# An antibody Fv against a DUF5659 domain

The surface this antibody covered was built largely from β-strands and their neighbouring loops, with some helix at the edges. It belonged to a DUF5659 domain-containing protein from Thermodesulfobacteriota. Every structure and outcome here came from a structural model, so the effects are likely but untested predictions.

Target sequence: MEPQWLYTQLSIVAERLGIALLETNLKHEKPPVKSGICKIGRRYIVITDRQDPIEKRIDLLASCLKLHDLNHVYLLPKIRDFLDRQ

Starting design: VH: QVQLKQSGAELVRPGASVKLSCKASGYTFTRDIMNWLKKRPGQGLEWIARISPSNGISYYNENFKDKATLTAEKSSSNVYMQLSSLTSEDSAVYFCAREYFDLDRKIYFGLDVWGTGTTVTVSS VL: DIVMTQSQKFMSTSGGDRVSITCKTSQNVYSEVAWFQQKPGQSPKLLIYSASKRFTGVSDRFTGSGSGTEFIFTISYAQSEDLADYFCHQNGGEPLTFGAGTKLELK

Computed backbone of the complex, before any changes:
Amino acid sequence: MEPQWLYTQLSIVAERLGIALLETNLKHEKPPVKSGICKIGRRYIVITDRQDPIEKRIDLLASCLKLHDLNHVYLLPKIRDFLDRQ
Amino acid sequence: QVQLKQSGAELVRPGASVKLSCKASGYTFTRDIMNWLKKRPGQGLEWIARISPSNGISYYNENFKDKATLTAEKSSSNVYMQLSSLTSEDSAVYFCAREYFDLDRKIYFGLDVWGTGTTVTVSS
Amino acid sequence: DIVMTQSQKFMSTSGGDRVSITCKTSQNVYSEVAWFQQKPGQSPKLLIYSASKRFTGVSDRFTGSGSGTEFIFTISYAQSEDLADYFCHQNGGEPLTFGAGTKLELK
């Protein structure tokens, strides 16, 4: 499964769930800031570093998606299989 | 000094479209979420939508998904909101507001800086 | 949608008194409530975030309390520069929602 395609598909799912996705260059911060997931009440913000390997960004986004009830969300079969294995 | 400068007042006809702008300065534009809100007299503010300027991903209040479209232009640090198919119900003051999360301290401040508002008047 | 209710549309002060404004929410919003001050012709100003924390530079005369579904904003010693609209806001759920506001007036 092509990593950029997977990241794009996960980003689409995140958008439909109302997850805010921030993609910025975190290593330019002083002090440097780590990527992560923030929960604010029922809301989520995923903060990714554009300079991280795509696999790390995929794992971060997938971990946020798994915090949601996905049983009533349409997912492509390959995406559902990927998230179930995480 | 974080500032959000909004475009000037608009007088428009029913059925037309209008594009409002919000120029950010004093912070890294792509780091923070931008929101748009509607204020009519005698009513509370209504949240329209938010955009992540880093990637252009937006999330809309269901009541506005067929009315508003958000875009961001990183090169100018501008966020835009287009309002379509205008009616008298769209006459309001529209605000942009930065949603600020302090990444270093991991503190969520919320809508900490607002623009001064753009008045849109839809004439009959 | 989470409804934010401010039952008092207007409040009066003679100056120097304590003013309290209540905001009730239709659903649990944990501590994800903010309070704003807005003067005529100006942008809203964030005063309180996370129910009880003062934003940078905000006078200690402004306090917030509450959690869940009931929140209180208090001005401990009201001054003439405090005459404004005050409204609550929840950011714990989408869509983001706001109270209709309470106008603090001089008696």

Numbering runs sequentially along each chain. Binder residues carry VH or VL, and all others are the target's. Each variant was built on the current lead and compared with it.

## 1. VH R50→S

With VH R50→S, the antibody was predicted to bind far more weakly. The CDR-H2 arginine had hydrogen-bonded to the target's G18 backbone and rested against A20, despite the like charge of R43 nearby. The model could not place the variant reliably, perhaps because serine lacked that reach.

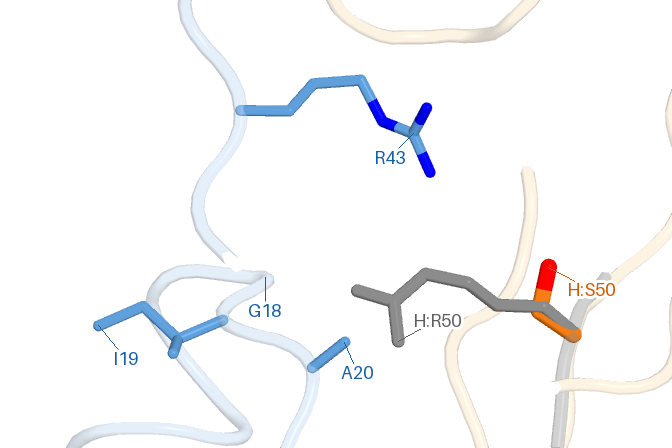
VH R50→S is overlaid on the earlier pose near G18, A20 and R43, with the old side chain gray, the new orange and the target blue. These views use one predicted model apiece and draw its polar contacts as dashes; only those that persist from model to model count as bonds in the text.

## 2. VL G93→D

VL G93→D was predicted to bind more tightly and became the current lead. Glycine in CDR-L3 had only grazed the target's R43. Aspartate lay against R42 and formed a salt bridge with it, a likely source of the gain.

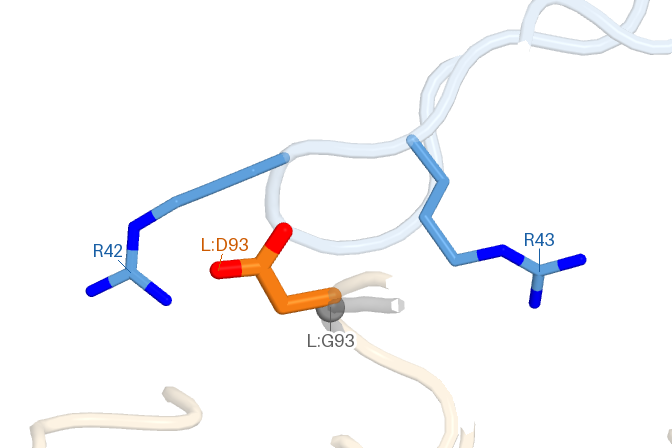
VL G93→D is shown beside target R42 and R43.

## 3. VH T30→Y/L103→Q

Predicted binding weakened sharply with VH T30→Y/L103→Q, and no dependable pose emerged. The CDR-H1 threonine had skirted E23, T24 and R50, while the CDR-H3 leucine had nestled against V33 and I47. A polar amide might have suited that greasy patch poorly, or tyrosine might have crowded the edge.

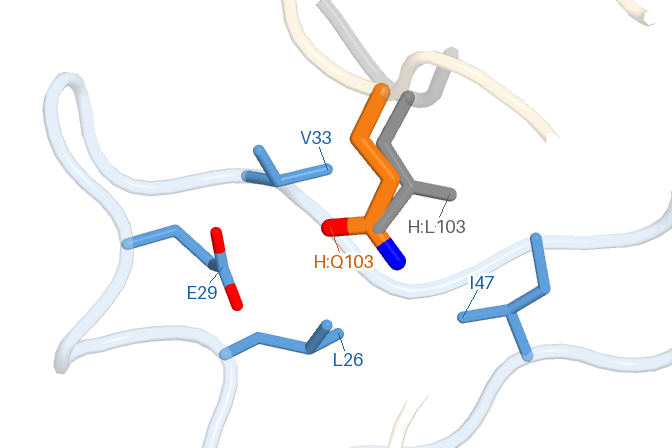
VH L103→Q is overlaid on the earlier pose near L26, V33 and I47.

## 4. VH R31→I/VL E32→L

The pair VH R31→I/VL E32→L was predicted to bind more weakly. In CDR-H1, isoleucine touched L26, E29 and V33 but gave up arginine's salt bridge to E29. In CDR-L1, leucine met I40 as glutamate had. The lost charge pair was a plausible cause, though neither swap was isolated.

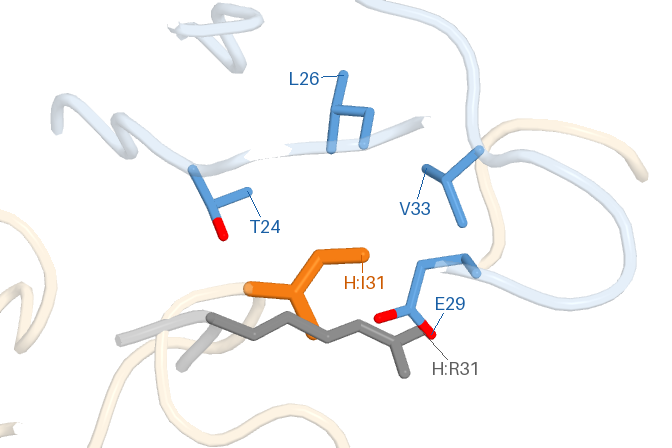
VH R31→I is shown with target L26, E29 and V33.

## 5. VH N55→Y/VL G92→D

For VH N55→Y/VL G92→D, the prediction was much weaker binding. Tyrosine kept asparagine's hydrogen bond to E23 and reached Y7, L21 and T48, while aspartate added a salt bridge to R42. Elsewhere, VH Y108 lost I45, and VL Y30 lost G41 and R42. The new contacts may have come at the expense of the overall fit.

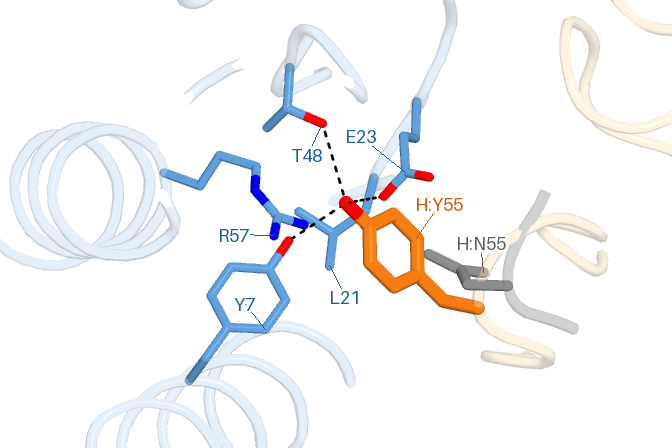
VH N55→Y is shown with target Y7, L21, E23 and T48.

## 6. VH E99→D/VL L96→P

VH E99→D/VL L96→P left predicted binding about the same, so the lead stayed. The CDR-H3 glutamate had formed a salt bridge with R43, and the CDR-L3 leucine had leaned on it. Neither replacement held a lasting contact. New contacts elsewhere, including VH F101 with L22, might have compensated.

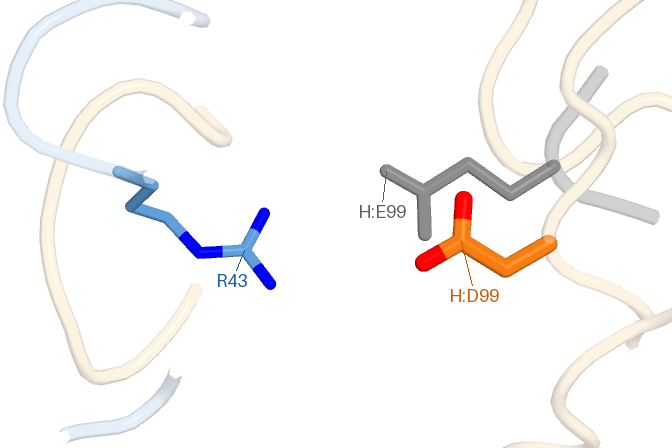
VH E99→D is shown near target R43.

## 7. VH R31→G

On its own, VH R31→G was predicted to bind far more weakly. Glycine removed the side chain that had paired with E29, and the pose became uncertain. Together with the isoleucine variant, this suggested that the salt bridge mattered, although added loop flexibility could have contributed.

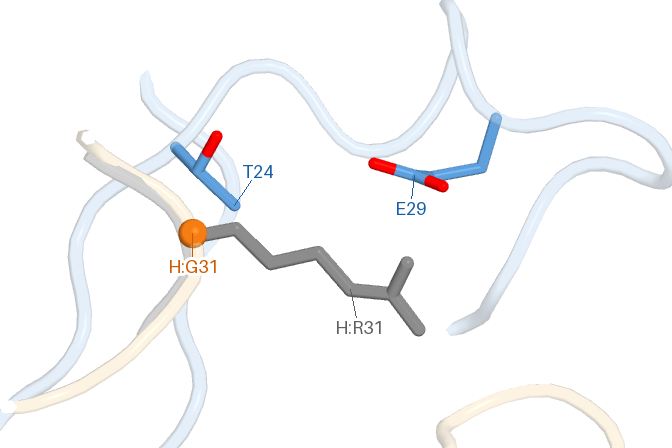
VH R31→G is overlaid on the earlier pose near T24 and E29.

## 8. VH N55→A/VL G92→L

Much weaker binding was predicted for VH N55→A/VL G92→L. The antibody adopted a different pose, with alanine against I45 and leucine against R42. Gone were asparagine's hydrogen bond to E23 and glycine's backbone bond to R42. Either loss might have unseated it.

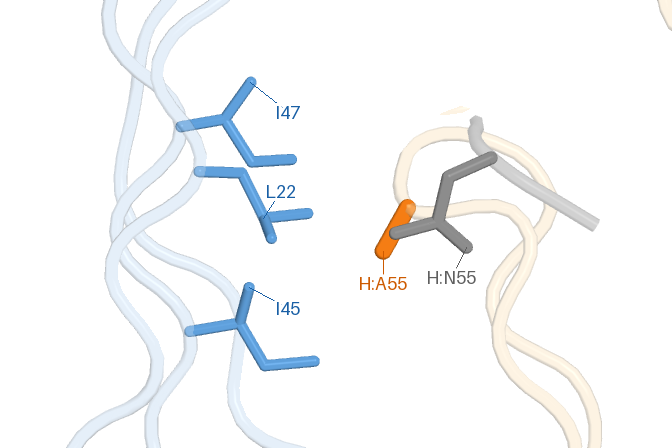
VH N55→A is shown near L22, I45 and I47, with the old binder overlaid on the new pose.

## 9. VH S54→K/VL N91→Y

The variant VH S54→K/VL N91→Y was predicted to bind more weakly. Lysine dropped serine's hydrogen bond to the E23 backbone and approached the positive target R50. Tyrosine kept the backbone bond to R43 and added contact with I40. VH S52 also lost its bond to L21, leaving no clear single cause.

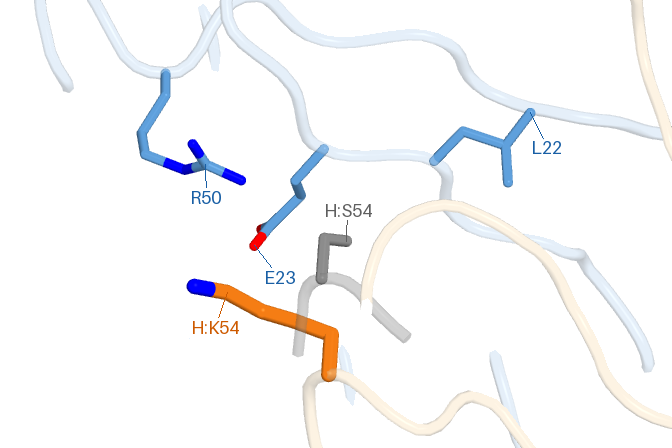
VH S54→K is shown with target L22, E23 and R50.

## 10. VH F101→I

Tighter binding was predicted for VH F101→I, which took over as the current lead. The CDR-H3 ring had rested on C38 and I47, whereas isoleucine settled against I45. VH I33 gained A20 and I45, and VH N55 bonded to the L21 backbone. A smaller hydrophobic group seemingly let neighbouring loops sit closer.

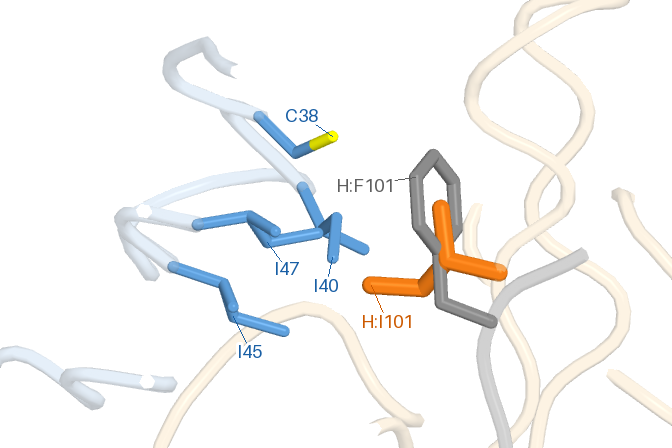
VH F101→I is shown with target C38, I45 and I47.

## 11. VH D32→A/VL G92→Y

The combination VH D32→A/VL G92→Y was predicted to bind more tightly, and both swaps were carried forward. Alanine, like aspartate, only brushed L22. Tyrosine kept the backbone bond to R42 and covered G41 and R42, while VL N28 and VL Y30 lost their contacts there. The ring may have fitted that loop better, but removing the VH charge could also have helped.

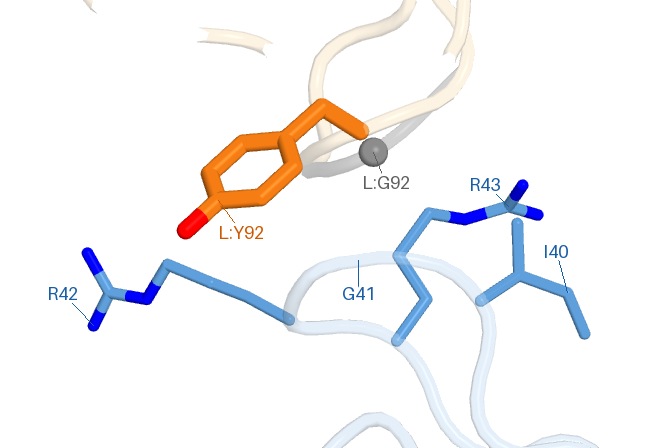
VL G92→Y is shown with target G41, R42 and R43.

## 12. VH S54→K

Tried alone, VH S54→K made little difference to predicted binding and was not kept. Lysine again lost the E23 backbone bond, lying against E23 and the like-charged target R50, while VH S58 gained a backbone bond to E15. Lysine was thus tolerated on this lead, making it harder to blame for variant 9.

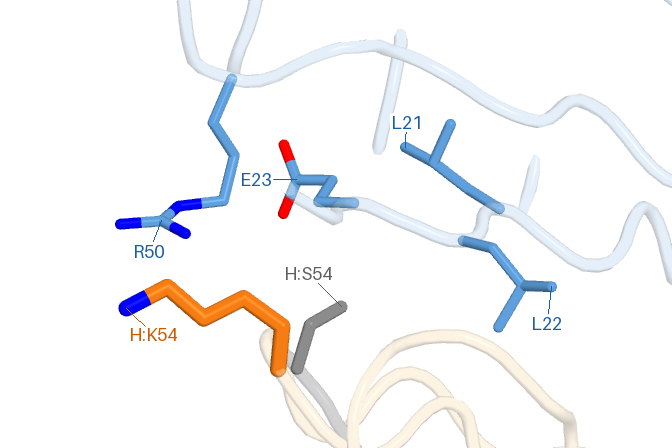
VH S54→K is shown beside target E23 and R50.

## 13. VH P53→D

VH P53→D was predicted to bind more weakly. Proline had made only glancing contact with L22, and aspartate made no lasting contact, so contacts explained little. Proline may have held CDR-H2 in shape, or a charge may have been unwelcome near leucine.

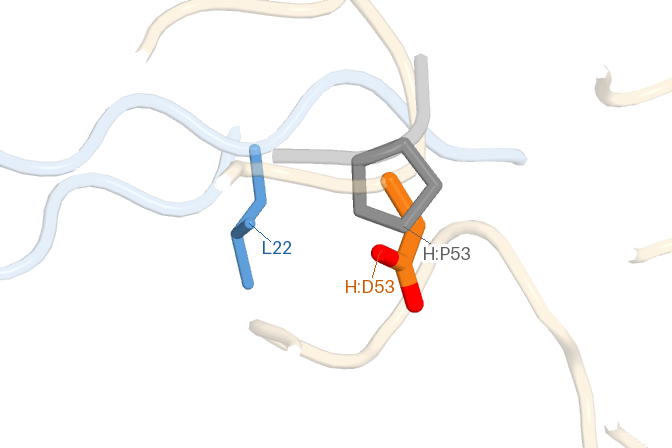
VH P53→D is shown near target L22.

## 14. VH A32→T/VL D93→E

Predicted binding held about level with VH A32→T/VL D93→E, and the lead stood. Threonine stayed at the fringe of L22. Glutamate lost aspartate's snug contact with R42 but preserved the salt bridge, suggesting that charge mattered more than length.

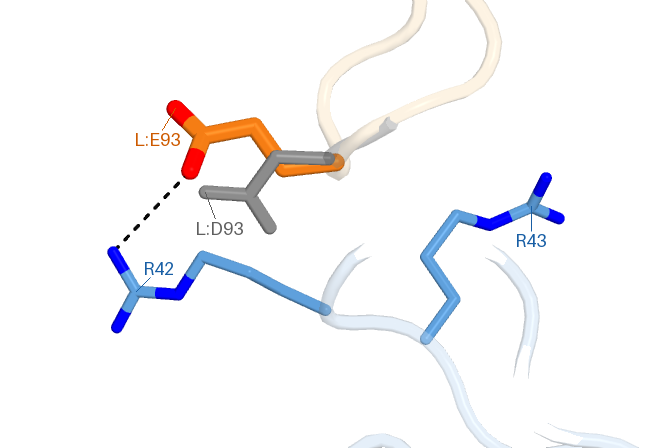
VL D93→E is shown with target R42 and R43.

## 15. VH S54→T/S58→L

The model predicted weaker binding for VH S54→T/S58→L. Threonine kept the E23 backbone bond and added L21 and L22, while leucine reached A20, where serine had only grazed E15. However, VH R50 lost G18 and A20, and VH N55 lost its hydrogen bond to E23. The added bulk apparently displaced more useful contacts.

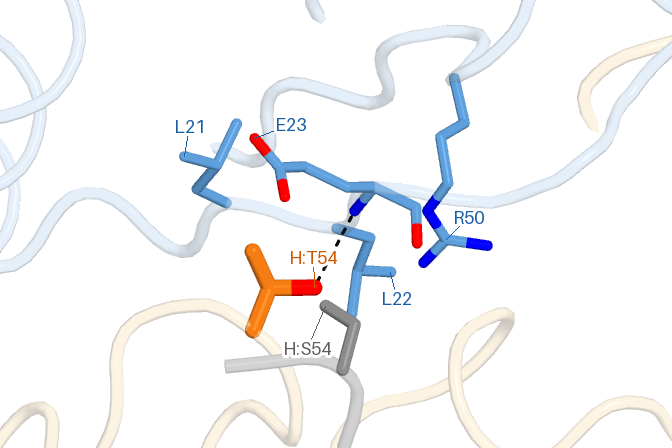
VH S54→T is shown with target L21, L22 and E23.

## 16. VL N91→Y/Y92→D

VL N91→Y/Y92→D was predicted to bind about as tightly as the lead, which remained. The new tyrosine added I40, and both backbone bonds survived. Aspartate gave up the ring's contact with G41 and formed a salt bridge to R42, but VL D93 lost its own. The charge pair seemed simply to have moved.

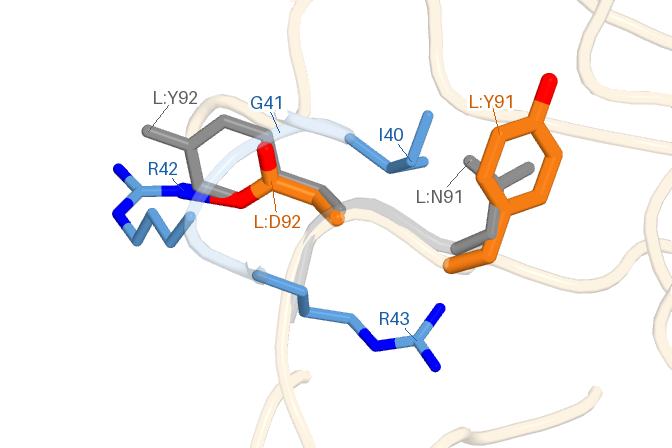
VL N91→Y/Y92→D is shown with target I40, G41, R42 and R43.

## 17. VH I33→W

A large drop in predicted binding followed VH I33→W. Tryptophan retained the CDR-H1 isoleucine's contacts with A20, L22 and I45 and bonded to the L21 backbone. Meanwhile, VH N55 lost its hold on both L21 and E23, so the large ring probably pushed CDR-H2 aside.

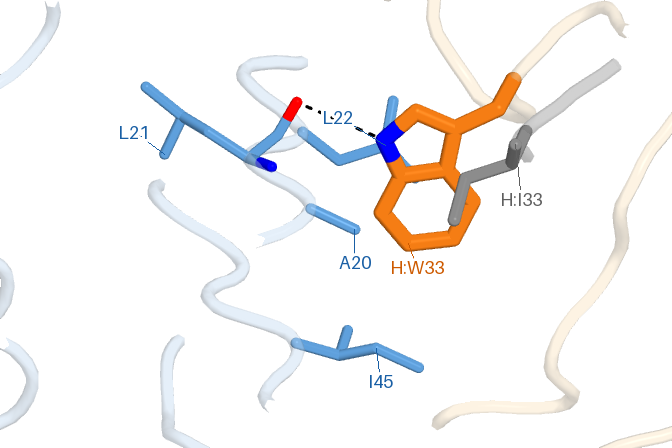
VH I33→W is shown with target A20, L21, L22 and I45.

## 18. VH T30→S

With VH T30→S, predicted binding was essentially unchanged, and threonine stayed. In this lead it touched and hydrogen-bonded to T24. Serine did both too, so the methyl group appeared dispensable.

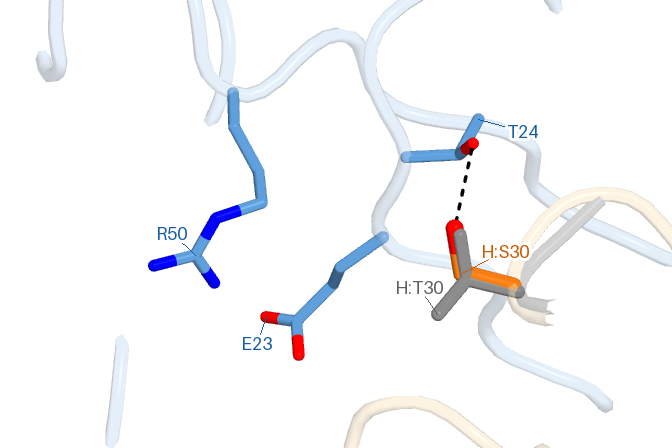
VH T30→S is shown near target E23, T24 and R50.

## What this target wants from a binder

The best design was variant 11, carrying VH D32→A/F101→I and VL G92→Y/G93→D. It had a confidently modelled interface and was predicted to bind far more tightly than the start.

Final design: VH: QVQLKQSGAELVRPGASVKLSCKASGYTFTRAIMNWLKKRPGQGLEWIARISPSNGISYYNENFKDKATLTAEKSSSNVYMQLSSLTSEDSAVYFCAREYIDLDRKIYFGLDVWGTGTTVTVSS VL: DIVMTQSQKFMSTSGGDRVSITCKTSQNVYSEVAWFQQKPGQSPKLLIYSASKRFTGVSDRFTGSGSGTEFIFTISYAQSEDLADYFCHQNYDEPLTFGAGTKLELK

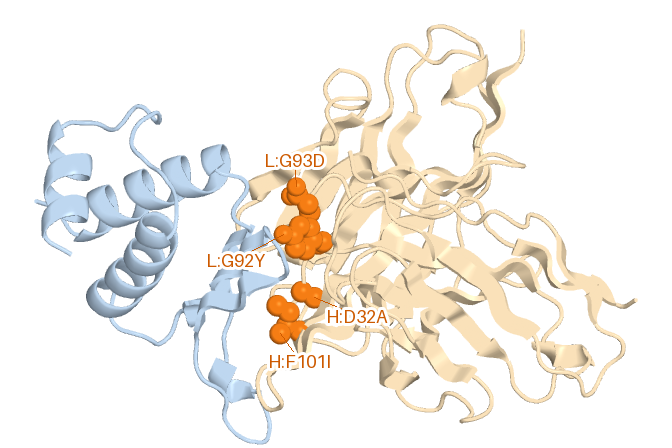
The final complex is shown with the target pale blue, the binder pale orange and side chains that differ from the start as orange spheres.

The predictions favored compact hydrophobic side chains over the target's strands: isoleucine at VH 33 against A20, L22 and I45, and at VH 101 against C38 and I45. VH L103 covered L26, V33 and I47, though it was never changed alone.

Around that patch, they favored arginine at VH 31 for E29, arginine at VH 50 for the G18 backbone, and an acid in CDR-L3 for R42. VL Y92 fitted over G41 and R42, although its benefit was not isolated. Proline was preferred at VH 53, and every variant that lost the bond from VH N55 to E23 was predicted to bind more weakly. Small changes at VH 30 and VH 32 were tolerated.

The predictions argued against removing either arginine, putting tryptophan at VH 33, or adding bulk that disturbed the hydrogen bonds of CDR-H2. Extra contacts were no gain when they displaced those already holding the antibody in place.